# Fitting a nanobody to a FeoC domain protein

A proline sits within a helix at the heart of this binding site, with a glycine one turn away and hydrophobic side chains nearby. The target is a transcriptional regulator HTH-type FeoC domain-containing protein from Alteromonadales, and the binder is a nanobody.

Target sequence: MILKALSDYIQTQQRVEEKDLLKHFRLKQSGLAPMIEILIAHGHIQKTINNRGENLPAQVFYSWKEVKVIPMTAVI

Starting nanobody: EVQLVESGGGLVQPGRSLTLSCAASGFTSSNSYRGWYRQAPGKQRELVAAIVEPLTYYADSVKGRFTISRDNAKNSIYLQMNSLRPEDTALYYCAAYDLDENDMYWGQGTQVTVSS

This is the structural model for those sequences.
């Protein structure tokens, strides 16, 4: 349920910053992290870090990955 | 009060198996997810496996050897650890994230030692 809601939101936004995810879902980073790792490991999203130079905090983004090779329902 | 109680740790020889159990009590919310973490001496705690329905996660170092499962009737999760190696030696923690309280709960840990 929460994992689907998170996945659907990232899919709809196509690209979202981590801080906005935390705010939107009212999550702590510790609660978001395992769900993000699941979505990355299963090929749904990609993590990108935007380094803005010294003394600026890096931005963390998550982008939706399209499944182009094998439809999930057809192979399994 | 949420409580997580791990069991099943111990000393075993390489190549053997262990099953860890974690019983939860005091959970009033069904809006949560569960996982197993481990911490070896001198290392940071790492996520080993998680179950956030309908998907599961396994760290690369344990894929194919470890299996997380759940029994909702007993409010418990399990970690089946096969083909144990000395590098699996660690204190294993059960964890639960309560999405309603937005907080993570930890068990006390159960020691797994893999040695000849």

Every structure and binding effect here is computed, not measured. Each variant is compared with the baseline, the best design so far. Nanobody residues are numbered sequentially, without an antibody scheme.

## N102D

The binder's Asn102, in CDR3, hydrogen-bonds to the backbone of target Arg26 and Lys28 and touches Leu27. Does N102D favour binding or disfavour it?

Prediction: Disfavours it, so the baseline stays.

The variant cannot be placed reliably on the target, leaving its contacts unknown. Aspartate lacks the amide NH2 of asparagine, so a lost hydrogen-bond donor is a plausible cause.

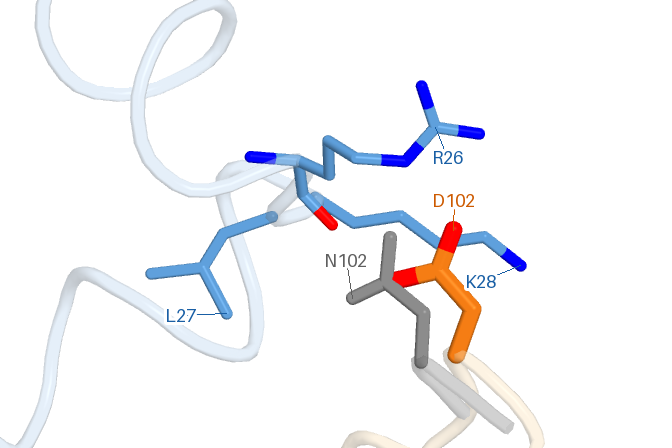
N102D laid onto the baseline pose, with the old side chain gray, the new one orange and target Arg26, Leu27 and Lys28 blue. These views use one predicted model apiece and draw its polar contacts as dashes; only those that persist from model to model count as bonds in the text.

## P54D

Pro54, in CDR2, has no consistent contact with the target. Could P54D weaken the interaction?

Prediction: Unlikely; it should strengthen it. P54D joins the baseline.

Asp54 makes no lasting contact either, but neighbouring Glu53 gains a hydrogen bond to the backbone of target Ile2 and touches Leu3. Binder Leu99 also reaches target Met35. Removing the rigid proline may let CDR2 settle against the target's N-terminus.

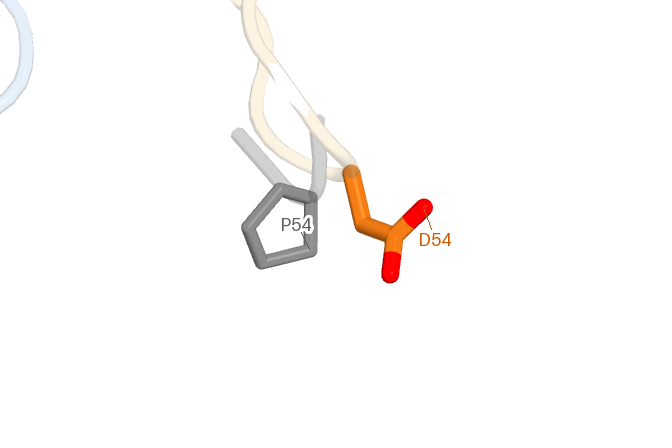
P54D, with the previous binder laid onto the new pose.

## L99I

Leu99, in CDR3, rests against target Ile2 and Met35. Is L99I likely to be harmful to binding?

Prediction: Yes, likely harmful. Leucine stays.

Ile99 keeps Ile2 but loses Met35. Elsewhere, binder Asp103 loses its salt bridge to target Lys28, although binder Tyr33 and Asn102 gain contacts. Branching closer to the backbone probably suits this hydrophobic patch less well.

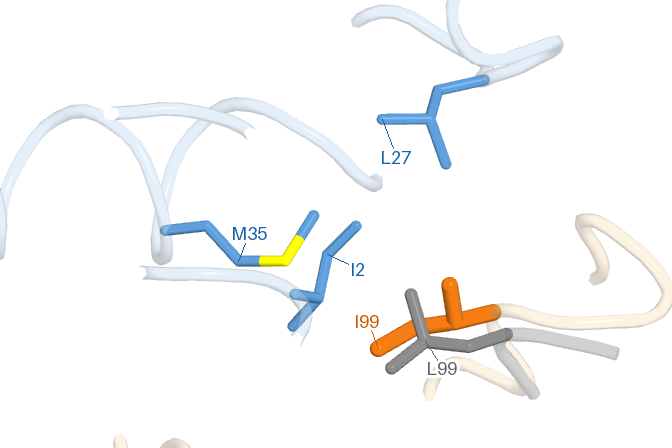
L99I beside target Ile2, Leu27 and Met35.

## M104N

Met104, in CDR3, lies against target Ser30. Is binding preserved, improved or reduced following M104N?

Prediction: Preserved, and the baseline is unchanged.

Asn104 hydrogen-bonds to Ser30. Trading a packing contact for a polar one seems roughly even, perhaps because water competes for the same bond.

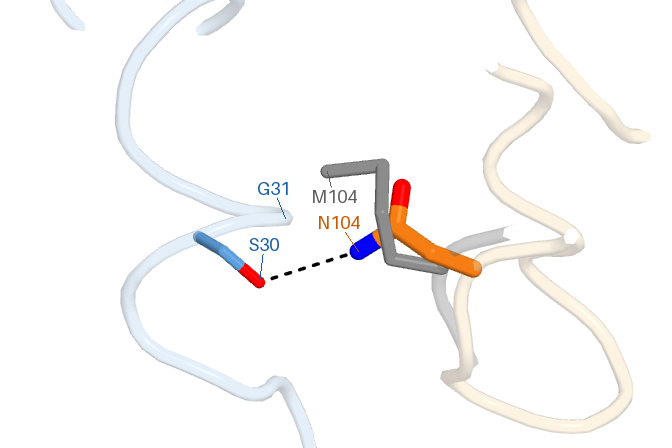
M104N near target Ser30 and Gly31.

## Y33W

Tyr33, in CDR1, hydrogen-bonds to the backbone of target Gly31 and covers Gly31, Pro34 and Met35. After Y33W, does the binder attach better than before?

Prediction: Yes, it should attach better. Y33W is carried forward.

Trp33 keeps the same partners and the hydrogen bond, while binder Tyr97 loses touch with target Leu27. These contacts alone do not explain the gain. Glycine leaves the helix backbone exposed, and the broader indole ring may cover it more fully.

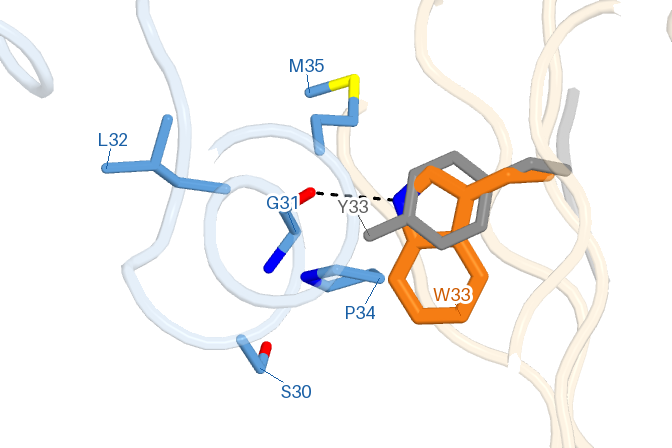
Y33W against target Ser30, Gly31, Leu32, Pro34 and Met35.

## A50M

Ala50, in CDR2, touches target Pro34. Does A50M favour binding or disfavour it?

Prediction: Disfavours it, so alanine remains.

Met50 reaches target Pro34, Met35 and Ile38, but binder Val52 loses its own contact with Ile38. The longer side chain may crowd a space that is already well filled.

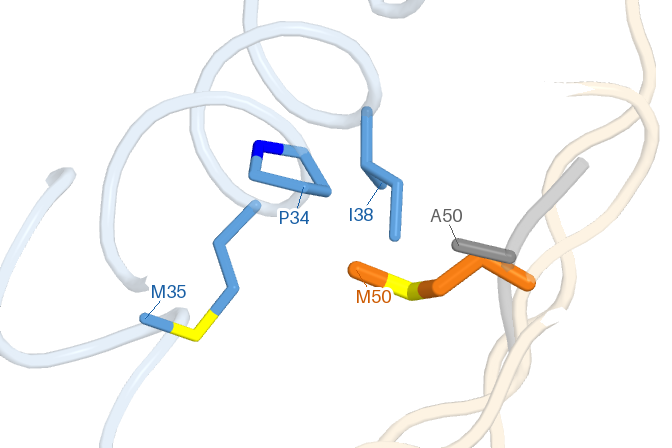
A50M beside target Pro34, Met35 and Ile38.

## M104D

The binder's Met104 still contacts only target Ser30. Could M104D weaken the interaction?

Prediction: Unlikely; it should stay similar. The mutation is not kept.

Asp104 forms a salt bridge with target Lys28 and a hydrogen bond with Ser30, and binder Tyr97 gains contact with target Leu27, Lys28 and Ser30. The cost of stripping water from a carboxylate may offset these additions.

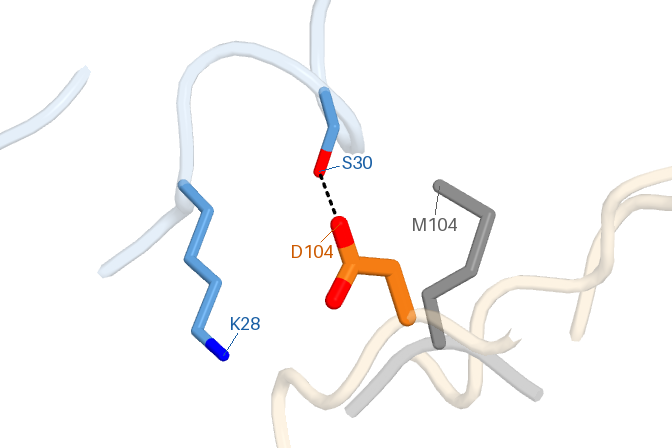
M104D with target Lys28 and Ser30.

## V52F

Val52, in CDR2, nestles among target Leu3, Met35 and Ile38. Is V52F likely to be harmful to binding?

Prediction: Yes, likely very harmful. Valine stays.

Phe52 touches target Ile2, Leu3 and Met35 but not Ile38. Despite some new contacts elsewhere, binder Glu53 and Tyr97 lose their hydrogen bonds to the backbone of target Ile2 and Lys28, respectively. The ring is probably too bulky, shifting the surrounding interface.

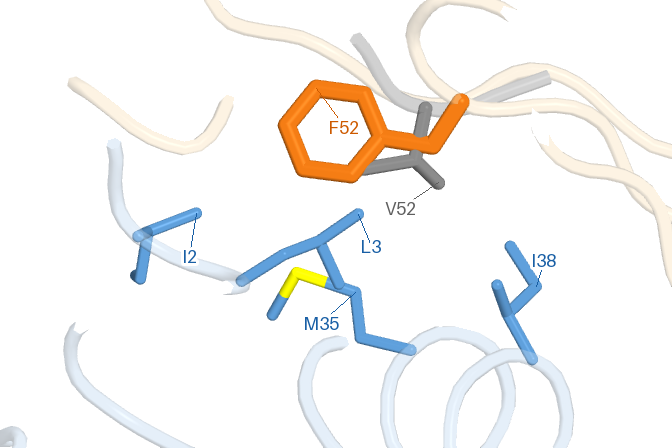
V52F among target Ile2, Leu3, Met35 and Ile38.

## Y97F+D103F

In CDR3, Tyr97 hydrogen-bonds to the backbone of target Lys28 and touches Gly31, while binder Asp103 now only grazes Lys28. Is binding preserved, improved or reduced following Y97F+D103F?

Prediction: Improved. Both mutations enter the baseline.

Phe97 gives up the hydrogen bond and lies against target Leu27, Lys28 and Gly31, while Phe103 just brushes Lys28. Binder Leu55 gains contact with target His42, and binder Leu99 with Leu27. Better nonpolar packing around Leu27 could explain the result, but neither mutation can be credited alone.

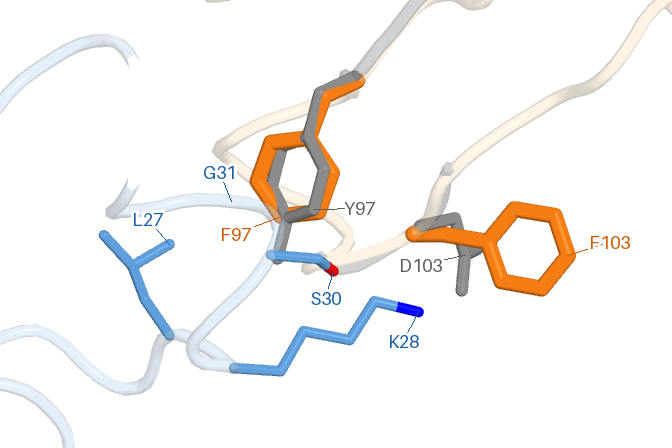
Y97F+D103F near target Leu27, Lys28, Ser30 and Gly31.

## T56I

Thr56, in CDR2, makes only glancing contact with target Ile38. After T56I, does the binder attach better than before?

Prediction: No, about as before. Threonine is retained.

Ile56 is just as marginal a partner for Ile38, so its added hydrophobic surface probably finds little to cover.

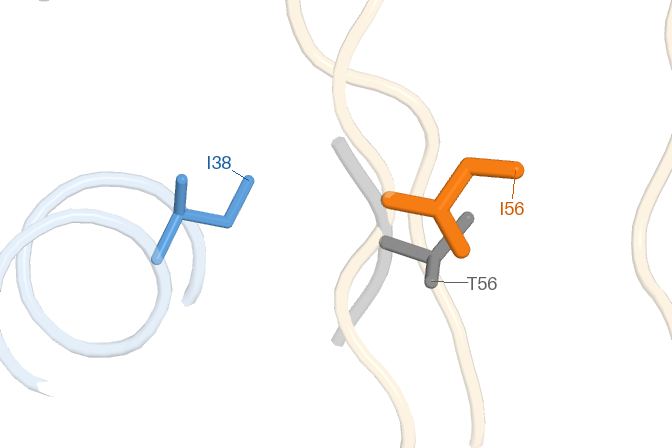
T56I near target Ile38.

## A50F+L55Y

In CDR2, Ala50 meets target Pro34, and Leu55 meets target Leu3, Ile38 and His42. Does A50F+L55Y favour binding or disfavour it?

Prediction: Strongly disfavours it. The pair is dropped.

Tyr55 keeps leucine's partners. Phe50 spreads across Pro34, Met35 and Ile38, and binder Val52 loses Ile38, just as with A50M. That echo suggests crowding at position 50, though Tyr55 may contribute too.

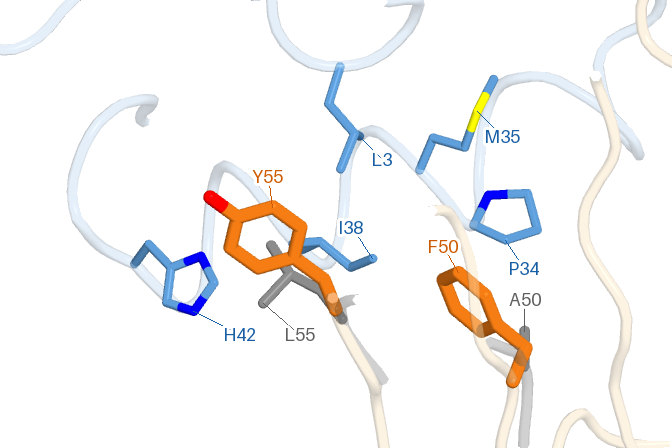
A50F+L55Y with target Leu3, Pro34, Met35, Ile38 and His42.

## R34M+M104E

The binder's Arg34, in CDR1, has no regular partner on the target, while its Met104 touches target Ser30. Could R34M+M104E weaken the interaction?

Prediction: Yes, it likely weakens it. Neither mutation is kept.

Met34 also lacks a partner. Glu104 touches target Lys28 and hydrogen-bonds to Ser30, and binder Phe97 trades target Leu27 for Ser30. That shift may matter, as might an effect of Met34 within the nanobody, but the contacts do not settle the cause.

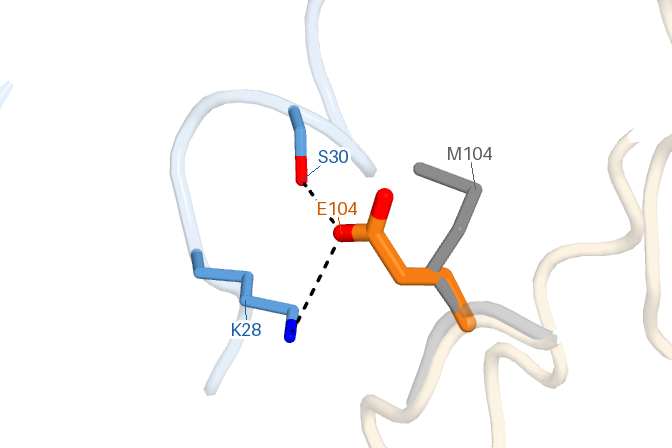
The M104E mutation beside target Lys28 and Ser30.

## L99I+N102E

Binder Leu99 now touches target Ile2, Leu27 and Met35, while binder Asn102 touches Leu27 and hydrogen-bonds to the backbone on either side of it. Is L99I+N102E likely to be harmful to binding?

Prediction: Yes, likely severely harmful. The baseline holds.

No trustworthy bound arrangement emerges, so there are no contacts to read. L99I is unfavourable alone, and glutamate, like aspartate, lacks a side-chain donor, so both may contribute.

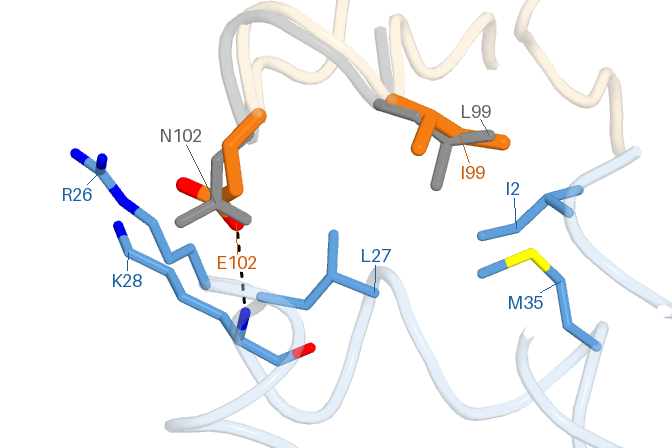
L99I+N102E with target Ile2, Arg26, Leu27, Lys28 and Met35.

## V52F with Y97F+D103F in place

With CDR3 altered, the binder's Val52 still contacts target Leu3, Met35 and Ile38. Is binding preserved, improved or reduced following V52F in this setting?

Prediction: Greatly reduced. Valine stays again.

Phe52 once more exchanges Ile38 for Ile2. Binder Glu53 loses hydrogen bonds to the backbone of target Ile2 and Leu3, and binder Ala50 leaves target Pro34. The same outcome on two baselines points to a local problem of size.

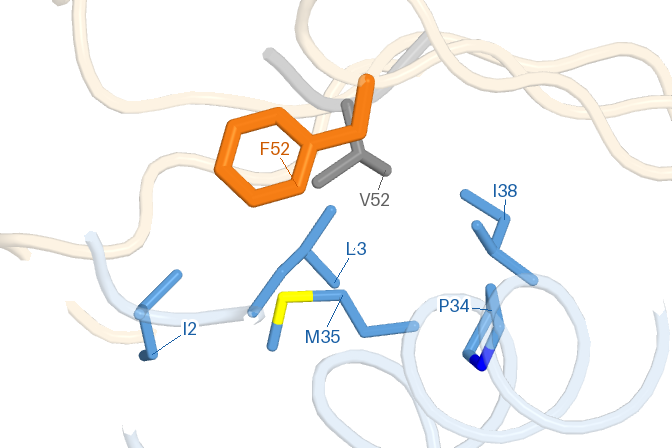
V52F among target Ile2, Leu3, Pro34, Met35 and Ile38.

## V52L

Leucine adds just one carbon where binder Val52 meets target Leu3, Met35 and Ile38. After V52L, does the binder attach better than before?

Prediction: No, it should attach less well. The mutation is set aside.

Leu52 keeps Leu3 and Met35 but loses Ile38. Binder Thr56 gains a backbone hydrogen bond to target His42, yet binder Glu53 loses its bond to Leu3 and binder Ala50 parts from target Pro34. Even modest extra length appears to disturb the fit.

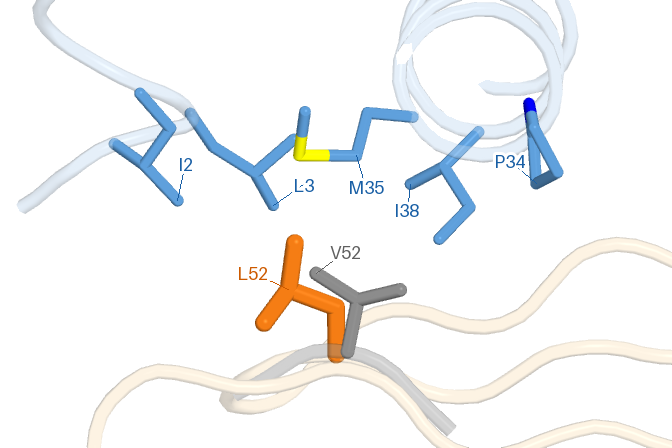
V52L among target Ile2, Leu3, Pro34, Met35 and Ile38.

## W33V

The binder's Trp33 spans target Gly31, Pro34 and Met35 and hydrogen-bonds to the glycine's backbone. Does W33V favour binding or disfavour it?

Prediction: Disfavours it heavily. Tryptophan remains.

Val33 still touches Pro34 and Met35 but loses Gly31 entirely, and binder Ala50 loses Pro34. Tyrosine and tryptophan both offer a flat ring and a hydrogen-bond donor. Valine has neither, which probably explains the drop.

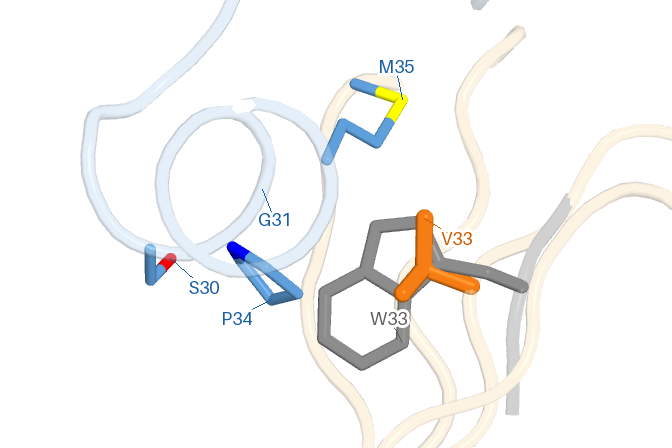
W33V facing target Ser30, Gly31, Pro34 and Met35.

## N102T

The binder's Asn102 hydrogen-bonds to the backbone of target Arg26 and Lys28 and leans on Leu27. Could N102T weaken the interaction?

Prediction: Yes, it likely weakens it a great deal. Asparagine is retained.

Thr102 touches Arg26 and Leu27 but makes neither hydrogen bond, and binder Leu55, Phe97 and Leu99 also lose contacts. Threonine's hydroxyl can donate a bond, but it presumably lacks the reach and geometry of the amide.

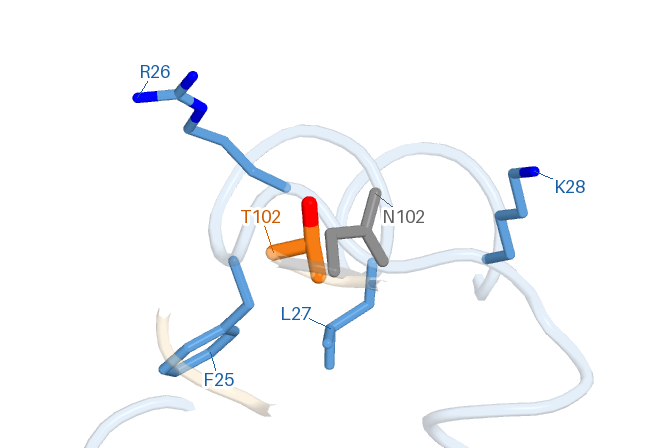
N102T beside target Phe25, Arg26, Leu27 and Lys28.

## E53D

Glu53, in CDR2, hydrogen-bonds to the backbone of target Met1, Ile2 and Leu3 and lies against Met1 and Leu3. Is E53D likely to be harmful to binding?

Prediction: Yes, likely harmful. Glutamate stays.

Asp53 keeps only the bond to Met1. The start of a helix exposes backbone NH groups that suit a carboxylate, and aspartate is probably too short to reach them all.

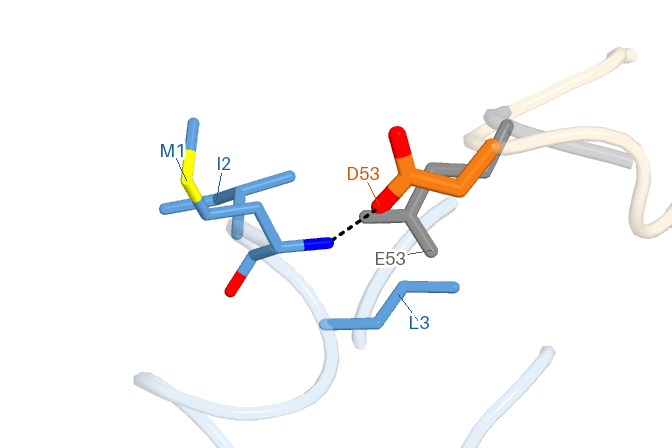
E53D beside target Met1, Ile2 and Leu3.

## The resulting design

The best design is Y33W+P54D+Y97F+D103F. It is predicted to bind far better than the starting nanobody, and its interface is modelled with confidence.

Final nanobody: EVQLVESGGGLVQPGRSLTLSCAASGFTSSNSWRGWYRQAPGKQRELVAAIVEDLTYYADSVKGRFTISRDNAKNSIYLQMNSLRPEDTALYYCAAFDLDENFMYWGQGTQVTVSS

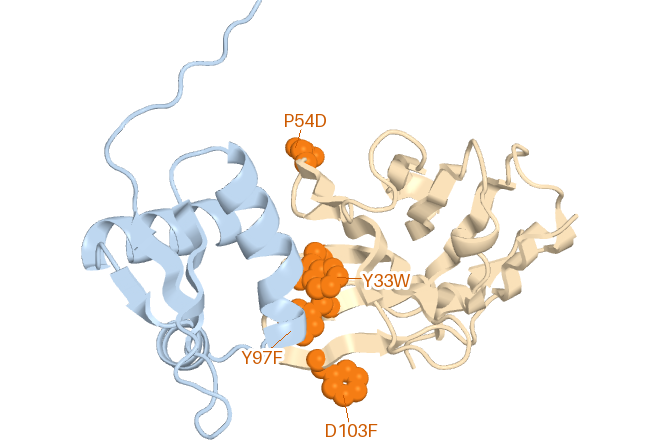
The whole final complex, with the target pale blue, the binder pale orange and the mutated side chains as orange spheres.

## What this target wants from a binder

The predictions favour a close hydrophobic fit over target Gly31, Pro34, Met35 and Ile38. Binder position 33 does best with a broad aromatic ring carrying a donor, tryptophan ahead of tyrosine. Nearby, compact Ala50 and Val52 are preferred, with binder Leu47, Leu55 and Tyr57 completing the cover. In CDR3, leucine is favoured at 99, and phenylalanines at 97 and 103 help as a pair, though only Phe97 makes substantial contact.

The favoured polar residues grip the target's backbone. Binder Glu53 caps the N-terminal helix, apparently helped by aspartate replacing proline at 54, and binder Asn102 holds the target loop at Arg26 and Lys28.

The same predictions argue against larger side chains at 50 or 52, a small one at 33, a shorter acid at 53, isoleucine at 99, and an acid or threonine at 102. The single mutations tried at 56 and 104 leave expected binding about the same, even when one adds a salt bridge.